A tyrosine on a target helix, with a broad ring for packing and a hydroxyl for hydrogen bonding, marks this site on RlpA, a bacterial endolytic peptidoglycan transglycosylase.

Target sequence: MSHMRIYWLFAALALLSACSLQPSGTDSSISGQASWYGAYHHGKKTANGERFNQNALTAAHRTLAFGSKVKVTNTLNNKSVTVRINDRGPYSKGRIIDLSRAAAKKIDMINSGVVPVRIQVLR

Starting binder, an 89-residue miniprotein: DKEEQRKELRKQLEEGIEKADEQALDPEVRKKNEKKYDELEKKLIAYYEKHADKFTEEEKGLVFDALKSPNPALLQYALEIAKAWVALQ

Here is the predicted structure of the unmutated complex.
């Protein structure tokens, strides 16, 4: 019985390690495409009522709560930026987030225009 | 002259974006046009990516300002304008 209890404790520790390595509860990232805003929107109200500032680190998302902090990783170059959700959209099949110009610049996506990203909601 | 024509095209796209923003797109109409939108989105992005070095920073921004609209007609218009910018090189 003591060998079975020791094995169970080791197996439980391994399961905790596997949980930290496995996606669902510890990897809340979502994959999709990102695009960015140009200067046309600068100074206009976003969906949360604030004025869009293309130089602030903000983004549009269809459903995330306004004020959410989201880490966006460009999977082509592994550069990341953290943005605050202050707007709604995009409404395309593949695009999941539209970044401010400043955020897009930080992950080198201006010239690519649309890049594959992984997004992770932060607490 | 080419520079002035290029400026006029930027103004035309900006006005098109504004007009599309003023037109509320019925969610049912948007859903009905999803496939056409996706096709135009892919074409515009591919064209932009191929020719990005030929656009000014303002023109790059206007392309992606157009892409924020759910209106496929605006995406088609933006593609036509982007092609005209390249032709004026």
């Amino acid at each position: 019985m003591s060998h079975m209890r020791i094995y169970w404790l080791f197996a439980a520790l391994a399961l905790l390690s596997a949980c930290s390595l496995q996606p669902s509860g510890t990897d809340s990232s979502i994959s999709g495409q990102a695009s960015w805003y140009g200067a046309y929107h600068h100074g206009k109200k976003t969906a949360n009522g604030e004025r869009f500032n293309q130089n602030a680190l903000t983004a549009a998302h269809r459903t995330l709560a306004f004020g959410s902090k989201v880490k966006v990783t460009n999977t082509l170059n592994n550069k990341s930026v953290t943005v605050r959700i202050n707007d709604r959209g995009p409404y395309s099949k593949g695009r999941i987030i539209d970044l401010s110009r400043a955020a897009a610049k930080k992950i080198d996506m201006i010239n690519s225009g649309v890049v594959p990203v992984r997004i992770q909601v932060l607490r | 002259d080419k520079e002035e024509q290029r400026k006029e095209l930027r103004k035309q796209l900006e006005e098109g974006i504004e007009k599309a923003d003023e037109q509320a797109l019925d969610p049912e109409v948007r859903k009905k046009n999803e496939k056409k939108y996706d096709e135009l989105e892919k074409k515009l992005i591919a064209y932009y990516e191929k020719h990005a070095d030929k656009f000014t920073e303002e023109e790059k921004g206007l392309v992606f300002d157009a892409l924020k609209s759910p209106n496929p007609a605006l995406l088609q218009y933006a593609l036509e304008i982007a092609k005209a910018w390249v032709a004026l090189q």

That tyrosine, the target's Tyr40, meets the binder's first helix. The second helix lies along the target loop running from Tyr91 to Arg95, and the third reaches the target's Trp36, His41 and Asp98. All structures and binding outcomes here are computed, and none is measured. Each step makes replacements in the current lead, initially the starting binder, and is judged against it.

Problem. What does E18V/G61S/F64T do in the first and third helices?

Solution. The modelled interaction gets weaker. Binder Glu18 packed on target Tyr40, and Phe64 on target Trp36 and Gly113. In a shifted pose, Val18 only grazes target Lys93, Ser61 grazes target Tyr91, and Thr64 has no stable partner. Losing the aromatic ring may matter, but the replacements cannot be separated.

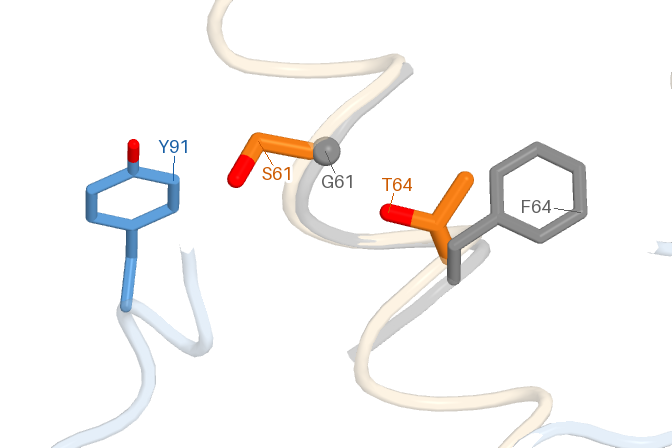
F64T and G61S with target Tyr91, showing old side chains in gray, new ones in orange and target residues in blue. Each close-up shows one of several predicted models, with close polar atoms joined by dashes; the description keeps to bonds found in a majority of the models.

Problem. What follows from Y48F in the second helix?

Solution. Predicted affinity falls sharply. Binder Tyr48 only brushed target Asn111 and Ser112, yet removing its hydroxyl leaves no reliable pose. Such light contacts do not explain the loss.

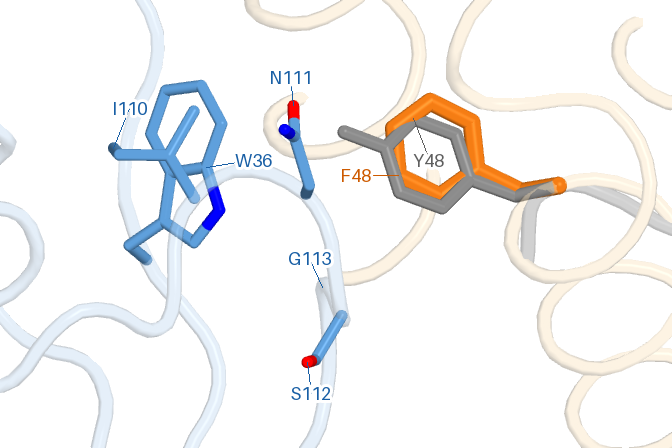
Y48F beside target Ile110, Asn111 and Ser112.

Problem. How does D21T/D38I/F64L, with a replacement in each helix, fare?

Solution. It is predicted to impair binding severely. Binder Asp21 hydrogen-bonded to target Tyr40, Asp38 lay against target Lys93, and Phe64 against target Trp36. With both carboxylates and the ring gone, the binder cannot be placed with confidence, and any of these losses could be responsible.

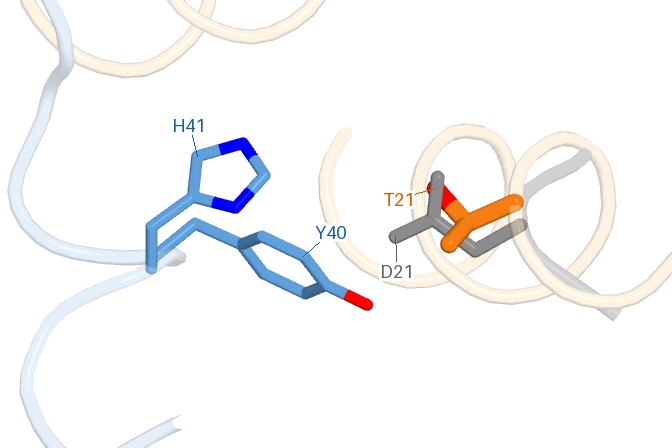
D21T near target Tyr40 and His41.

Problem. What about E34R/I45V/E57R, in the second and third helices?

Solution. This is predicted to diminish binding. Binder positions 34 and 57 lack steady target contacts before and after. Ile45 packed on target Val114, whereas the smaller Val45 meets target Tyr40 in a shifted pose. The shortened side chain or the charge reversals could have moved the binder.

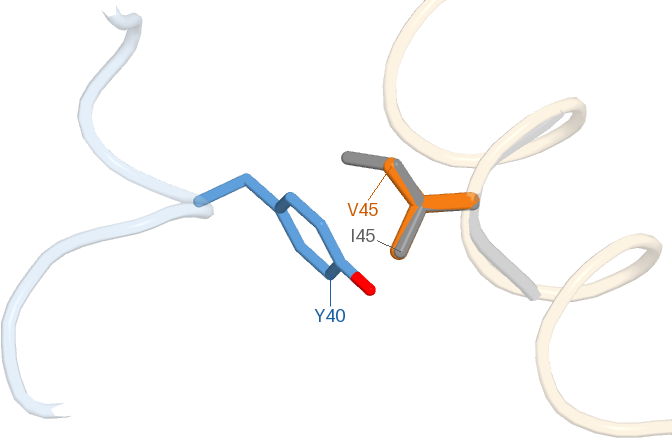
I45V with target Tyr40.

Problem. What is the effect of L67W in the third helix?

Solution. It is predicted to be highly damaging. Binder Leu67 hydrogen-bonded to target Arg95 through its backbone. Tryptophan could in principle do likewise, so the absence of a credible pose suggests that its bulky ring fits poorly.

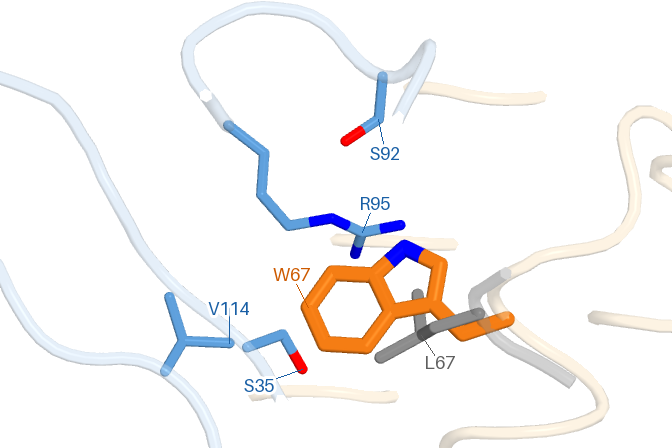
L67W among target Ser35, Ser92, Arg95 and Val114.

Problem. How does the second helix take E41F?

Solution. The modelled interaction gets much weaker. Binder Glu41 made a hydrogen bond to target Ser92 and a salt bridge with target Arg95. Phenylalanine can make neither, which probably explains why no dependable pose emerges.

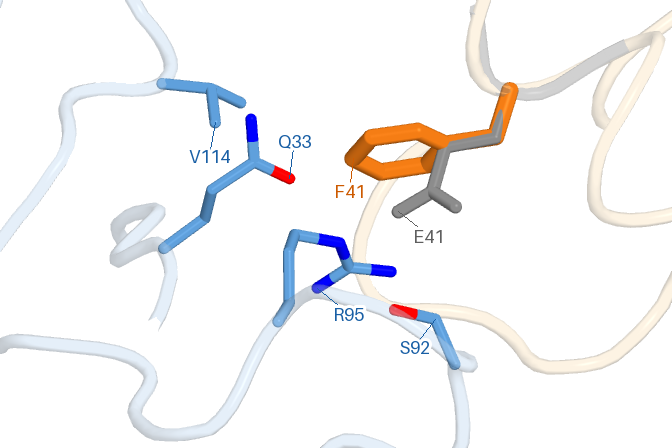
E41F near target Ser92 and Arg95.

Problem. What happens with D65T in the third helix?

Solution. Predicted affinity drops steeply. Binder Asp65 hydrogen-bonded to the backbone of target Gly38 and nestled against target Tyr40 and His41. The threonine variant has no trustworthy placement. Carboxylates are good partners for backbone NH groups, and a neutral, branched side chain is probably a poor substitute.

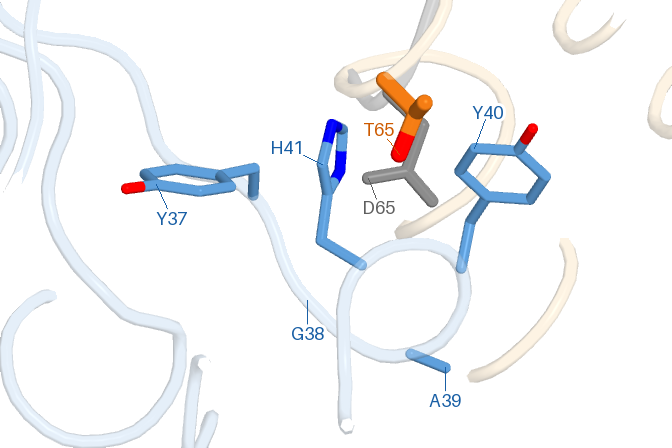
D65T beside target Gly38, Tyr40 and His41.

Problem. What comes of R30I/Y37Q/Y48F, all in the second helix?

Solution. The combination is predicted to be tolerated, with no clear gain, so the lead stays. Binder Ile30 packs on target Tyr91 as arginine did, while Gln37 loses tyrosine's hydrogen bond to target Arg95. The pose shifts, adding possibly compensating hydrogen bonds from binder Asp65 to target His41 and from Lys68 to the target's Arg88 backbone. Phe48 still brushes target Asn111 and Ser112, so the effect of Y48F evidently depends on context.

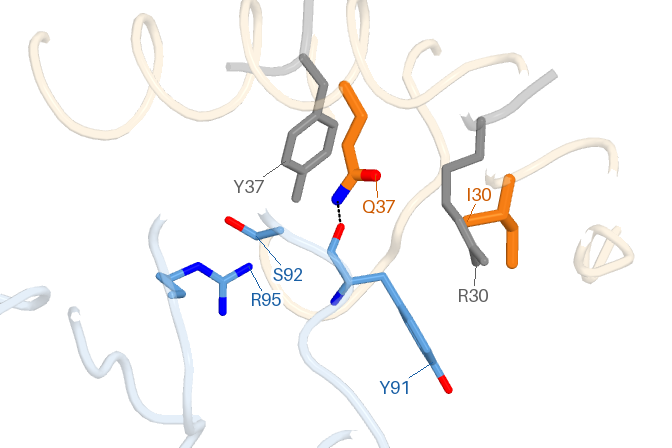
Y37Q and R30I with target Tyr91, Ser92 and Arg95.

Problem. What does E57W do in the third helix?

Solution. It is predicted to diminish binding greatly. Binder Glu57 had no steady target contact, yet tryptophan leaves the pose uncertain. The contacts offer no explanation, though added bulk or lost charge could matter.

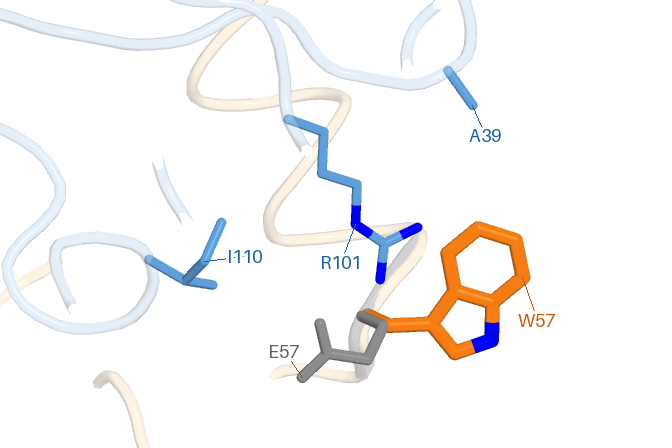
E57W near target Ala39, Arg101 and Ile110.

Problem. How does Y37Q/K60E/K68Y, in the second and third helices, compare?

Solution. The modelled interaction becomes far weaker, with no convincing pose. Binder Tyr37 had bonded to target Arg95, and Lys60 grazed target Asn111. Lys68 packed on the target's Tyr37 and His41 and formed a salt bridge with its Asp98, which tyrosine cannot do. Y37Q was tolerated in other company, so suspicion leans toward the lysine replacements.

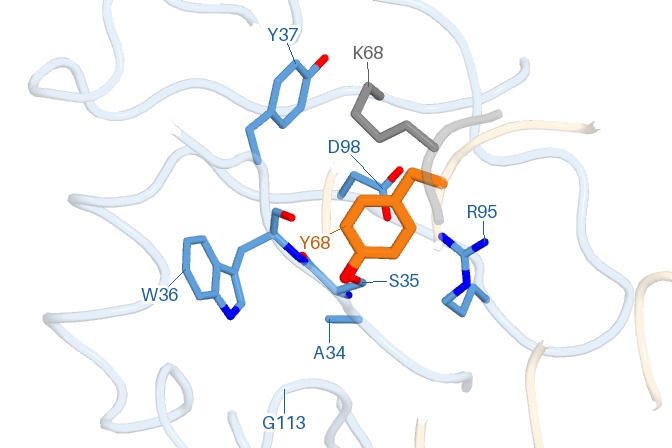
K68Y among target Trp36, Tyr37, Arg95 and Asp98.

Problem. What results from D21G/Y48P/D65H, spread over all three helices?

Solution. This is predicted to be very damaging, and no reliable pose is found. It removes the binder carboxylates that bonded to target Tyr40 and Gly38. Glycine and proline also tend to destabilize helices, so the fold itself may suffer.

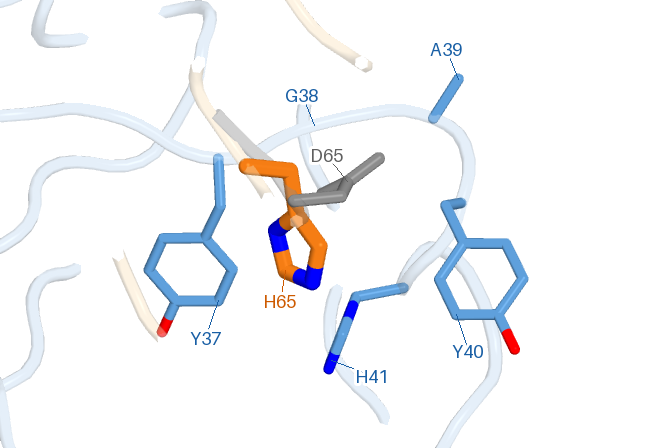
D65H beside target Gly38, Tyr40 and His41.

Problem. What is the effect of K68R in the third helix?

Solution. It is predicted to boost binding greatly, and the variant becomes the current lead. Binder Arg68 keeps lysine's packing on target Tyr37 and His41 and its salt bridge with target Asp98. It adds a salt bridge with target Asp87 and a hydrogen bond to the target's Arg88 backbone, while binder Asp65 gains a bond to target His41. Arginine's broad guanidinium group probably helps it span this acidic patch.

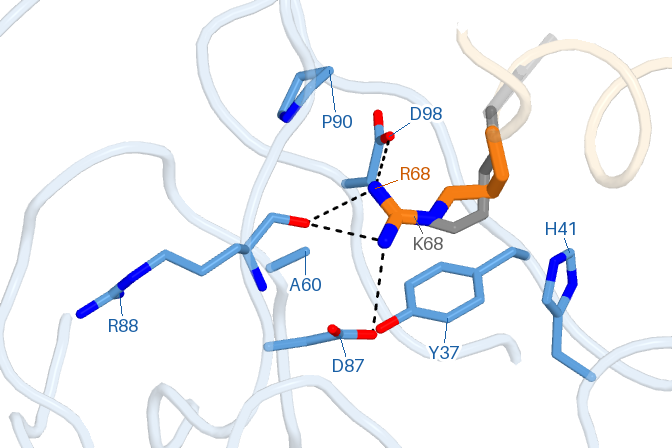
K68R with target Tyr37, His41, Asp87, Arg88 and Asp98.

Problem. How does I17N/E49Q/D65K, again touching each helix, fare?

Solution. Predicted affinity falls a long way. Binder Asn17 loses isoleucine's packing on target Tyr40. Lys65 gives up aspartate's hydrogen bonds to target Gly38, Tyr40 and His41, and brings positive charge close to target Lys44. Gln49 gains bonds to the backbone of target Ser112 and Val114, apparently too little to compensate.

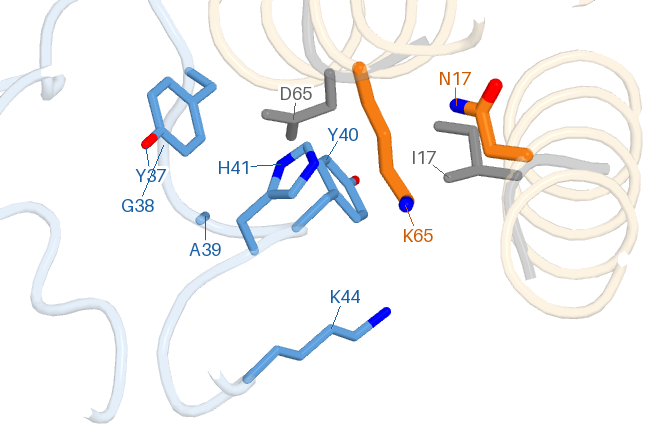
D65K and I17N near target Gly38, Tyr40, His41 and Lys44.

Problem. What follows from I17L/K31E/R68K, in the first, second and third helices respectively?

Solution. It is predicted to improve binding, and this becomes the current lead. In a shifted pose, binder Leu17 packs on target Tyr40 as isoleucine did and adds a hydrogen bond to it through its own backbone. Position 31 still has no steady target contact. The restored Lys68 loses the salt bridge with target Asp98 but keeps arginine's links to target Asp87 and Arg88, so those do not require arginine. No single replacement can be credited.

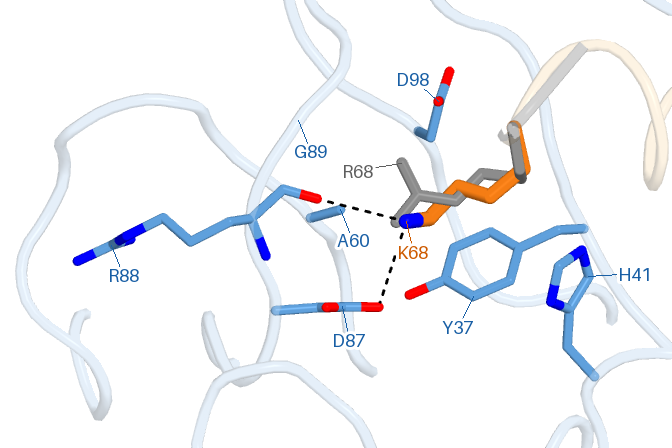
R68K with target Tyr37, His41, Asp87, Arg88 and Asp98.

Problem. What about E18K/Y37R/E41D, in the first and second helices?

Solution. These are predicted to impair binding heavily. As the pose shifts, binder Lys18 loses glutamate's packing on target Tyr40. Arg37 bonds to target Ser92 but sits near target Arg95, swapping tyrosine's hydrogen bond for likely repulsion. The shorter Asp41 keeps the salt bridge with target Arg95 but no longer bonds to target Ser92.

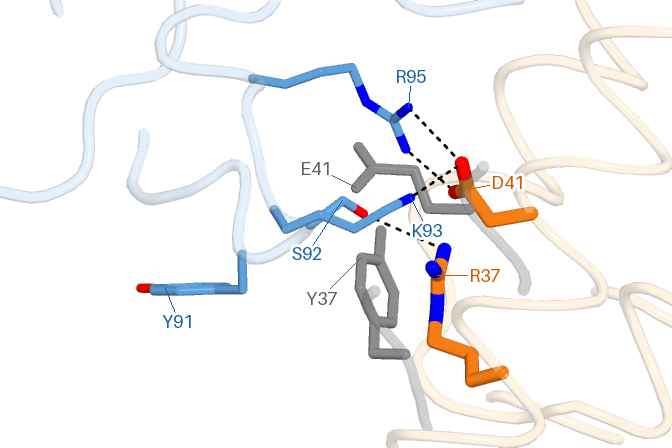
Y37R and E41D beside target Ser92 and Arg95.

Problem. What does Q23N/D38S/E49Q do in a loop and the second helix?

Solution. The modelled interaction weakens. Binder position 23 has no steady target contact either way, and Ser38 merely skims target Lys93, where aspartate packed. Gln49 again bonds to the backbone of target Ser112 and Val114, but the pose shifts and binder Asp21 loses hold of target Tyr40, which may outweigh that gain.

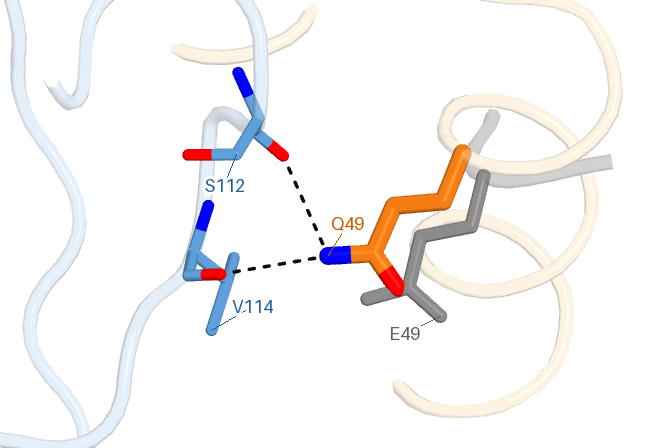
E49Q with target Ser112 and Val114.

The best design overall comes from the I17L/K31E/R68K step. Because position 68 returns to lysine, it differs from the start only by I17L/K31E, yet its predicted binding is far stronger and its interface is confidently modelled.

Final sequence: DKEEQRKELRKQLEEGLEKADEQALDPEVREKNEKKYDELEKKLIAYYEKHADKFTEEEKGLVFDALKSPNPALLQYALEIAKAWVALQ

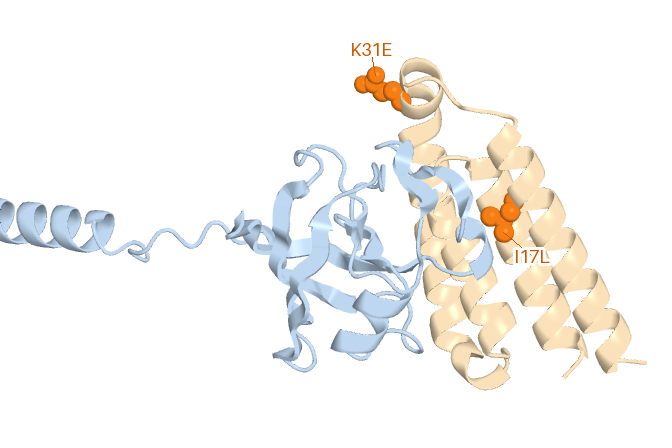
The whole final complex, with the target pale blue, the binder pale orange and side chains that differ from the start as orange spheres.

For this target, the predictions favor surrounding its Tyr40 with the binder's Leu17, Glu18 and Asp21, and offering binder Asp65 to the backbone around target Gly38. They favor lysine or arginine at binder position 68, facing target Asp87 and Asp98, and Glu41 opposite target Ser92 and Arg95. The best design also keeps Phe64 on target Trp36 and Ile45 on target Val114, though neither was tested alone. At the edge, its Tyr48 and Lys60 bond to target Asn111, and its Glu57 pairs with target Arg101.

The predictions disfavor large aromatic rings at binder positions 41, 57 and 67, and the loss of Asp65. Positive charges placed beside target Lys44 or Arg95 also look best avoided, although that evidence comes from combined replacements.